Nanobody edits against an Hpt domain

A tryptophan sits on the first helix of the target, an Hpt domain-containing protein from Candidatus Kryptonium thompsoni, in a patch of leucine and phenylalanine side chains edged by polar residues. The binder is a nanobody, numbered sequentially rather than by an antibody scheme. All structures and binding verdicts here come from computation, not experiment.

Target: MGDIPADEWKKLIKFFIDTAEEKVNQMKKALETKDLKVIQLYAHQLKGSGEAFGFQEITEISELIEQKCILDSCSDDELCKMIQKLSDTIEKFKSRYIN

Starting nanobody: EVQLVESGGGLVQAGDSLRLSCTASGRISSNSFIAWFRQAPGKEREFVSVIEWSGRNTDYADSVRGRFSISADSAKNTVYLQMNSLKPEDTAVYYCAVLSFRGLDGGDYPEAYHHWGQGTQVTVSS

This is the structural model for those sequences.
């Protein structure tokens, strides 16, 4: 953990989780109006933050969502399922690290 | 990896304000998180504030919330920490870092940022 206590690093992990939850909420809202640009924006951000925090599963799901939005290449139902999988993955990590 | 250099520290009186700068040697990736930490003599380094470079989301340690403000200027590759209402307990060397964690997927103990610069000294006299 370097020079920083574990409790200090948990504050940063909590910051990631909280912002990730809000981004997924915004993606769900944007899907209601099929605003692919907004979904793409948040997926791009979550891909990057997943990489920065070492949450590879979040990075992979977010990259797939981003690609589908850029290409406009999947149904709303498929996109909803991918966003829900991202939400579930974030909740898994929240339970592991934040409890 | 981009190098970050801290500046703007100094000696001030309690109640004063000071603005720290954290300037990157090269372009900061859009997926970066930049954080300020501080370390007082004989104490462990502690989290102060964080900004998401792309989304501009921010957070603060409870001890500085409401007094400190973090911001970024993309054109200058710089992150700022505006410190208002300074107190003697804010006395420390302040460091900025690009956050990088490993192992969180697997439940391993997280490994955080590997490189600290020299920092910038902030001294607040009573």
């Amino acid at each position: 953990m370097g020079d920083i206590p574990a409790d200090e690093w948990k504050k940063l992990i909590k910051f990631f989780i909280d912002t990730a939850e809000e981004k997924v909420n915004q993606m769900k809202k944007a899907l209601e109006t099929k605003d692919l640009k907004v979904i793409q924006l948040y997926a791009h951000q979550l891909k990057g933050s997943g990489e920065a925090f070492g949450f590879q599963e979040i990075t992979e799901i977010s990259e797939l969502i981003e690609q589908k939005c850029i290409l406009d290449s999947c149904s709303d139902d498929e996109l909803c399922k991918m966003i829900q999988k991202l939400s579930d993955t974030i909740e898994k990590f929240k339970s592991r690290y934040i409890n | 990896e981009v190098q970050l250099v801290e500046s703007g520290g100094g000696l001030v009186q309690a109640g004063d304000s000071l603005r720290l700068s954290c300037t990157a040697s090269g372009r900061i990736s859009s997926n970066s998180f930049i954080a300020w930490f501080r370390q007082a003599p004989g104490k462990e380094r502690e989290f102060v504030s964080v900004i998401e470079w792309s989304g501009r989301n921010t957070d603060y340690a409870d001890s500085v919330r409401g007094r400190f403000s973090i911001s970024a200027d993309s054109a200058k590759n710089t992150v700022y920490l505006q410190m208002n209402s300074l107190k003697p307990e804010d006395t420390a060397v302040y460091y900025c870092a690009v956050l990088s964690f490993r192992g969180l997927d697997g439940g391993d103990y997280p490994e955080a940022y590997h490189h600290w610069g020299q920092g910038t000294q902030v001294t607040v006299s009573s």

Each design edits the baseline, the best nanobody so far.

1. Do N31Y, T58I and L99M make the nanobody bind better? No, it is predicted to bind worse. In CDR1, N31 rests against target G48, and the larger tyrosine also reaches H44 and Q45. Position 58 still only grazes target F15, and M99 meets target L12 as leucine does. The contacts offer no clear cause, and the baseline stays.

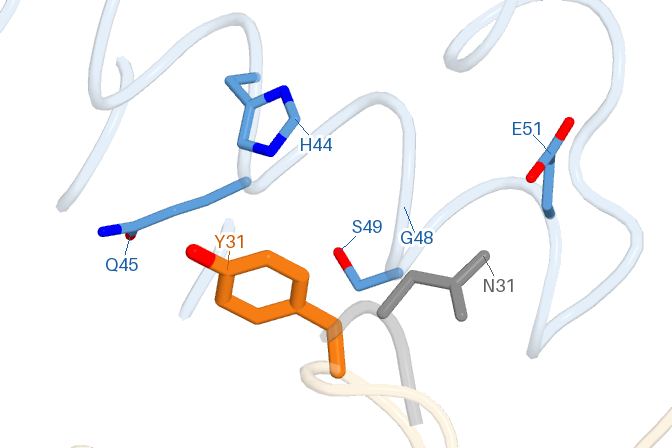
N31Y near target H44, Q45 and G48, with the old side chain gray, the new one orange and target residues blue. Each close-up shows one of several predicted models, with close polar atoms joined by dashes; the text counts only contacts that most of the models share.

2. How does the design with F101T and D105N classify? As affinity-reducing, in the prediction. In CDR3, F101 lies against target W9, L12 and F53, while the small, polar threonine keeps only F53 of these, despite added hydrogen bonds. D105 hydrogen-bonds with the target backbone at G54, Q56 and E57, whereas asparagine merely brushes G54. Either loss could matter, and both edits are dropped.

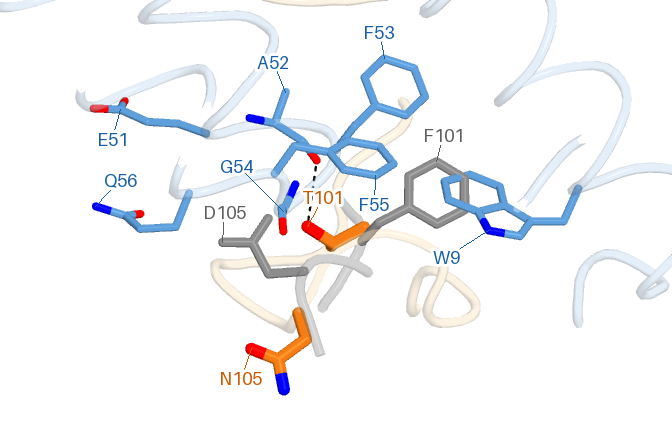
F101T and D105N beside target W9, F53, G54 and Q56.

3. Does the design with N57L and S100I retain less affinity than the baseline? Yes, it is expected to retain much less. In CDR2, leucine meets target F15 and T19 just as asparagine does, and position 100 stays at the fringe of target A52. These hydrophobic edits find no new partners, but the contacts do not explain so large a fall.

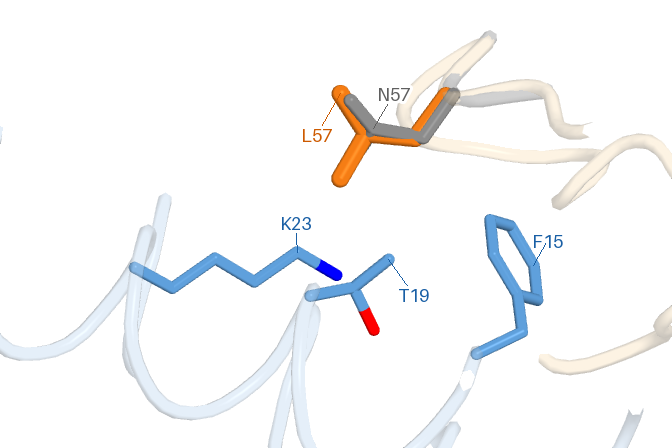
N57L beside target F15, T19 and K23.

4. Do S30L and L99F raise, lower or preserve binding? They lower predicted binding. Leucine gives up the faint touch of S30 on target H44, and F99 has the same partner as L99, target L12. Nanobody D105 also loses its backbone hydrogen bond with target G54, so the bulkier ring may be nudging CDR3 out of place.

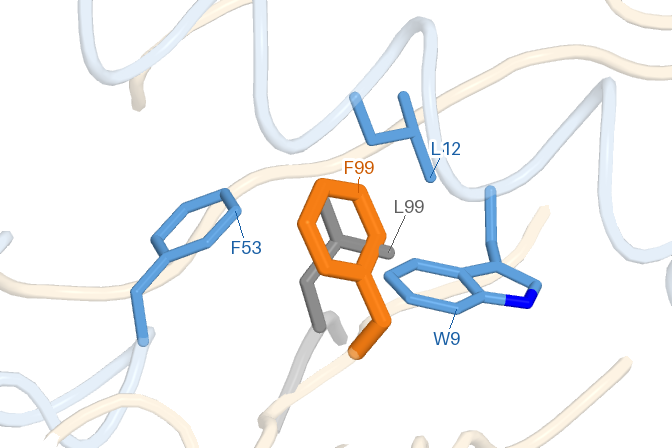
L99F near target W9, L12 and F53.

5. Is the pair F101M and G107M a gain for affinity? No, it reduces modelled affinity. M101 keeps target F53 and the backbone bond with A52 but lets go of W9 and L12. Position 107, formerly marginal, gains a backbone hydrogen bond to target Y97. A flexible methionine probably fills the hydrophobic patch less well than a flat ring.

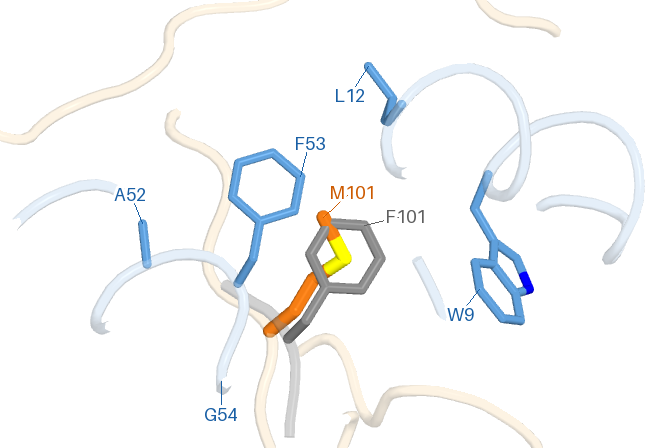
F101M among target W9, L12, A52 and F53.

6. Do F101W and D105S weaken binding? Yes, by a large predicted margin. Tryptophan keeps target W9 and F53 and trades L12 for I13. Serine holds none of the aspartate's contacts along target G54 to E57 or with R96. That loss is a plausible cause, though the larger ring may also fit poorly.

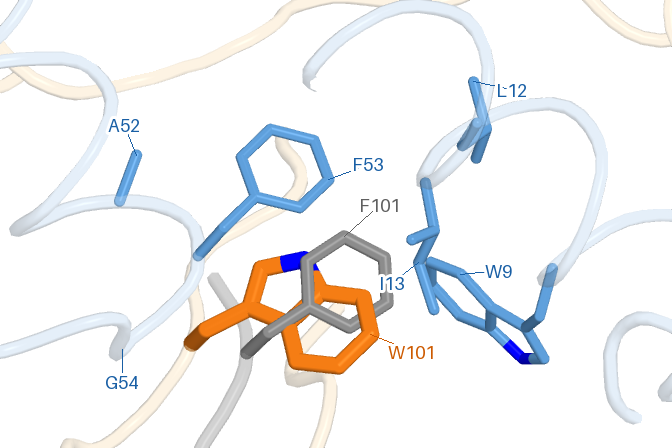
F101W among target W9, L12, I13 and F53.

7. Do L104I and D105S make the nanobody bind better? No, computed binding is worse. L104 nestles among target I13, F53, F55 and Y97, but isoleucine, which branches closer to the backbone, reaches only Y97. S105 again has no lasting partner. This part of CDR3 seems to lift away, although P110 picks up target I13.

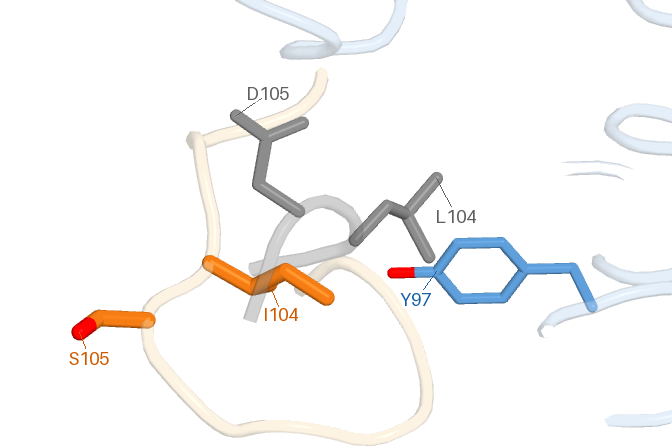
L104I and D105S near target Y97, with the old binder laid onto the new pose.

8. How does the design with F33N and L99I classify? As strongly affinity-reducing, by prediction. In the baseline, F33 of CDR1 sits against target F15, S49 and F53, and L99 against L12. The edited nanobody cannot be placed reliably, so its contacts are unknown. Swapping a ring for a small amide may leave a gap between the target's phenylalanines.

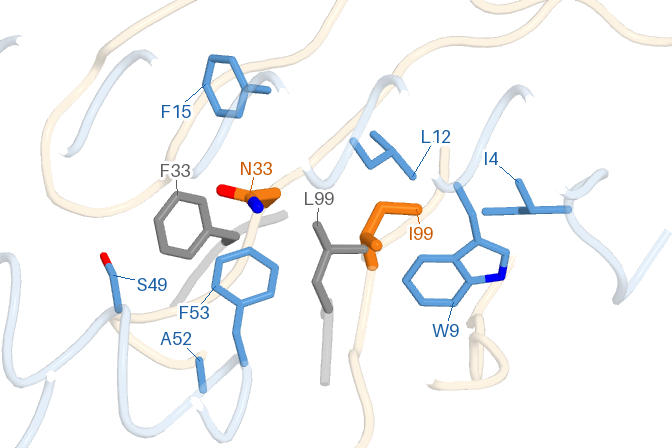
F33N and L99I with target L12, F15, S49 and F53.

9. Does the design with F33Y and A112Q retain less affinity than the baseline? No, it is predicted to hold much more. Tyrosine keeps the old ring's partners, adds target A52 and hydrogen-bonds to S49, suiting a spot that is partly polar. Position 112 leaves target W9 for D3 and I4, hydrogen-bonding to the I4 backbone. Framework R45 and Y95 now meet target M1, and E46 no longer sits near the like charge of target E8. The edits cannot be credited separately, and both enter the new baseline.

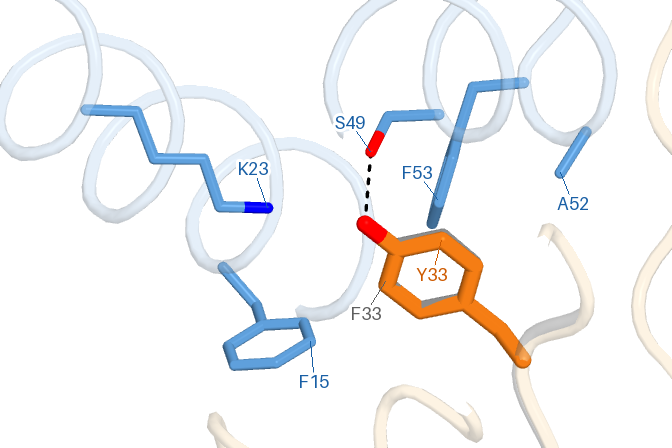
F33Y beside target F15, S49, A52 and F53.

10. Do N31S, L99F and D105S raise, lower or preserve binding? They lower it sharply in the model. S31 keeps target G48 but lacks the hydrogen bond to E51 that N31 makes in this baseline. F99 adds target W9 to L12. S105 abandons the target's G54 to Q56 stretch, F93 and R96, only skimming Y97, which is probably the main cost.

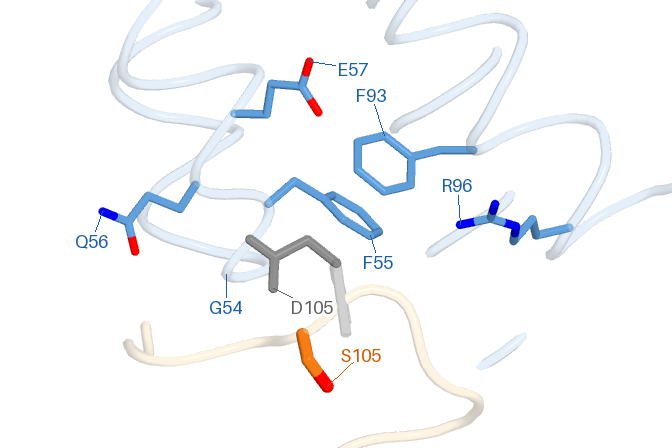
D105S near target G54, F55, Q56, F93 and R96.

11. Is the pair D105S and Q112A a gain for affinity? No, predicted affinity falls steeply. Serine again forfeits the aspartate's network, while alanine returns to target W9 and gives up D3 and I4. Nanobody R45 also loses its hydrogen bond to target G2. The grip appears to loosen in both regions, so neither edit takes the blame alone.

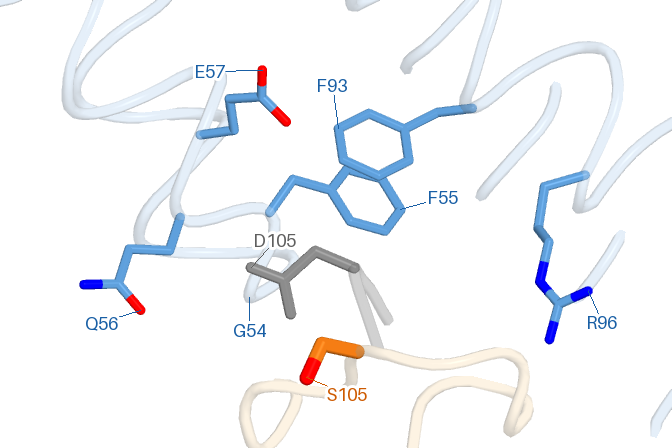
D105S beside target G54, Q56, E57 and R96.

12. Do L104M and D108G weaken binding? No, they are predicted to strengthen it. M104 keeps target I13, F53, F55 and Y97 and settles against G54, though it loses W9 and a hydrogen bond to R96. D108 makes only glancing contacts, whereas glycine's backbone hydrogen-bonds to target Y97. A pliable side chain and a freer backbone may help CDR3 seat itself. Both edits join the baseline.

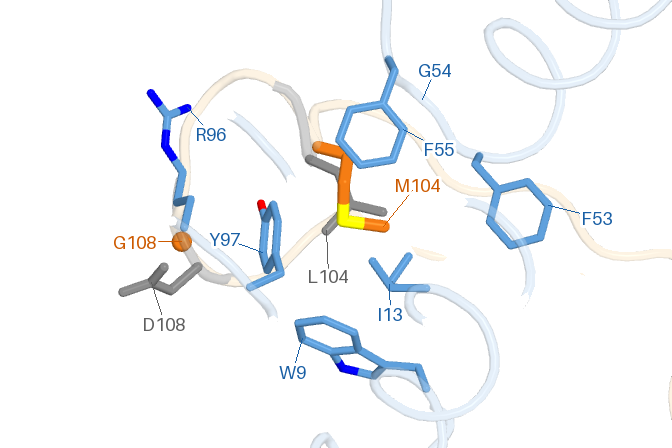
L104M and D108G near target I13, F53, F55 and Y97.

13. Do S54K, G107Y and P110V make the nanobody bind better? No, it is expected to bind far worse. In the baseline, S54 grazes target Q45, G107 bonds through its backbone to Y97, and P110 leans on W9. No trustworthy placement emerges after the edits. Glycine and proline often set a loop's shape, so CDR3 may be distorted, though the lysine could contribute.

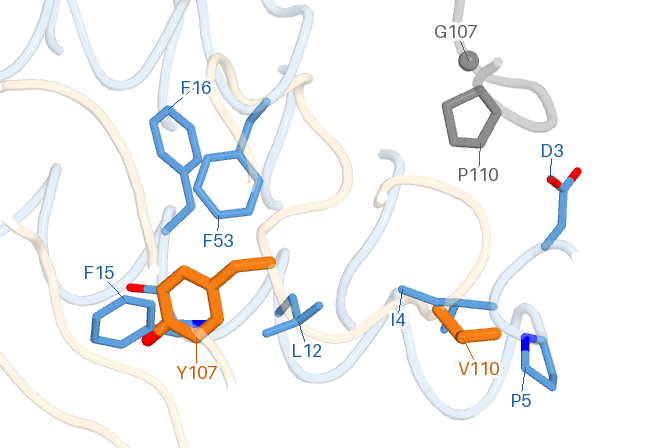
G107Y and P110V with target I4, L12, F15 and F53, the variant laid onto the earlier design's pose.

14. How does the design with S54R and G108D classify? As strongly affinity-reducing, in the prediction. D108 trades the backbone bond to target Y97 for salt bridges with K92 and R96. Position 54 moves from the edge of target Q45 to the edge of D3, I4 and A6, and nanobody F101 loses target L12. This suggests a shifted binding arrangement that the salt bridges do not make up for.

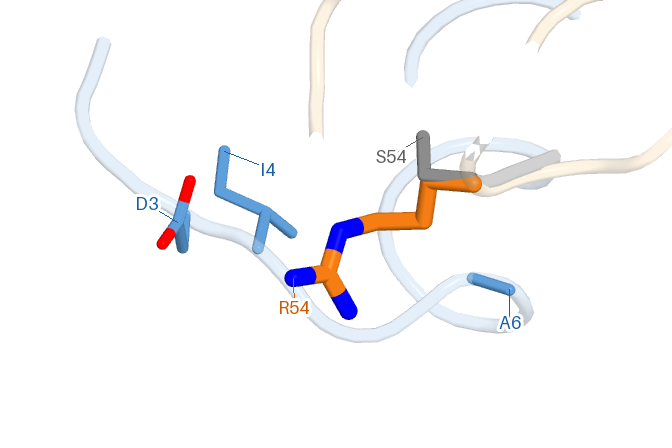
S54R near target D3, I4 and A6, with the old binder laid onto the new pose.

15. Does the design with W53L, S54L and G55S retain less affinity than the baseline? No, it is predicted to hold more. In CDR2, L54 rests against target Q45, which serine only grazes. Position 53 has no stable partner before or after, and S55 stays peripheral, near target K23 and Q45. Leucine covering the glutamine's carbon chain is a possible but unisolated cause. All three edits carry forward.

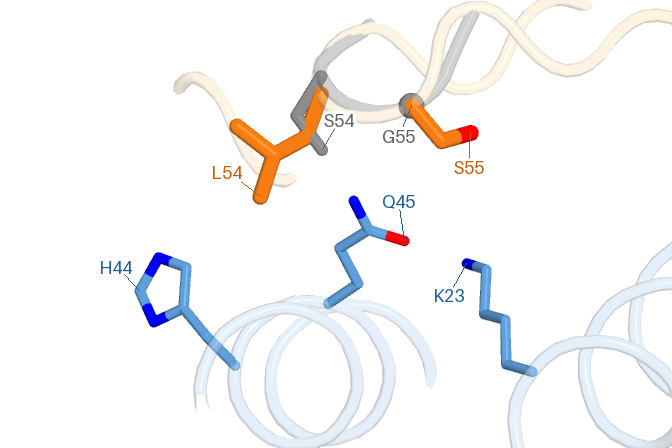
S54L and G55S near target K23, H44 and Q45.

16. Do G106R and Y109S raise, lower or preserve binding? They roughly preserve predicted binding. Position 106 only brushes target R96 either way, and S109 swaps tyrosine's contact with target A6 for a faint one with W9. G107 loses its bond to target Y97, while D105 no longer sits near the like charge of target E57. These changes may offset each other, and the baseline stays.

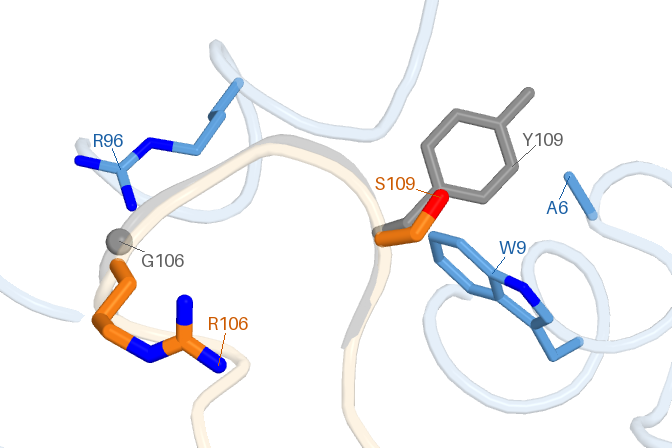
G106R and Y109S near target A6, W9 and R96.

The best overall is design 15, carrying F33Y, W53L, S54L, G55S, L104M, D108G and A112Q. Its modelled interface is confident, and it is predicted to bind far better than the start.

Final nanobody: EVQLVESGGGLVQAGDSLRLSCTASGRISSNSYIAWFRQAPGKEREFVSVIELLSRNTDYADSVRGRFSISADSAKNTVYLQMNSLKPEDTAVYYCAVLSFRGMDGGGYPEQYHHWGQGTQVTVSS

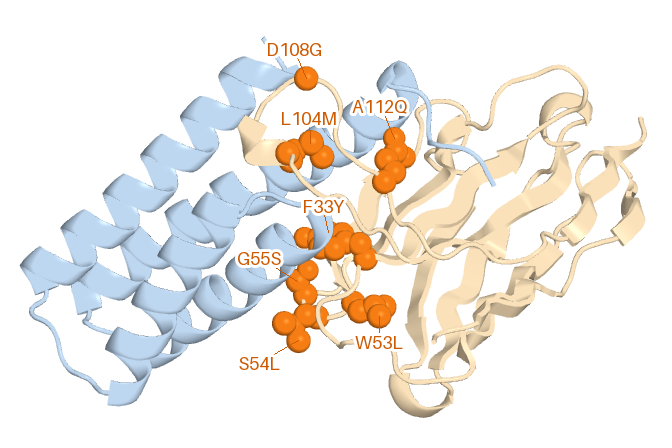
The final complex, target pale blue and binder pale orange, with side chains that differ from the start as orange spheres.

What does this target want from a binder? The predictions favor hydrophobic cover for its W9, L12, I13, F15 and F53. On the nanobody, that means phenylalanine at 101, leucine at 99, methionine or leucine at 104, and framework F47 and V50. Position 33 suits a ring, with tyrosine also able to bond to target S49.

Around that core, the predictions favor D105 against the target backbone at G54 to E57, Q112 at the target's N-terminus, and E52 paired with target K23. Flexible G108 and an uncharged L54 also feature in designs with better predicted binding.

They disfavor replacing F101, L99 or D105, putting asparagine at 33 or isoleucine at 104, adding bulk at 107, and placing a positive charge at 54. Every edit is tested alongside others, so these preferences remain inferences.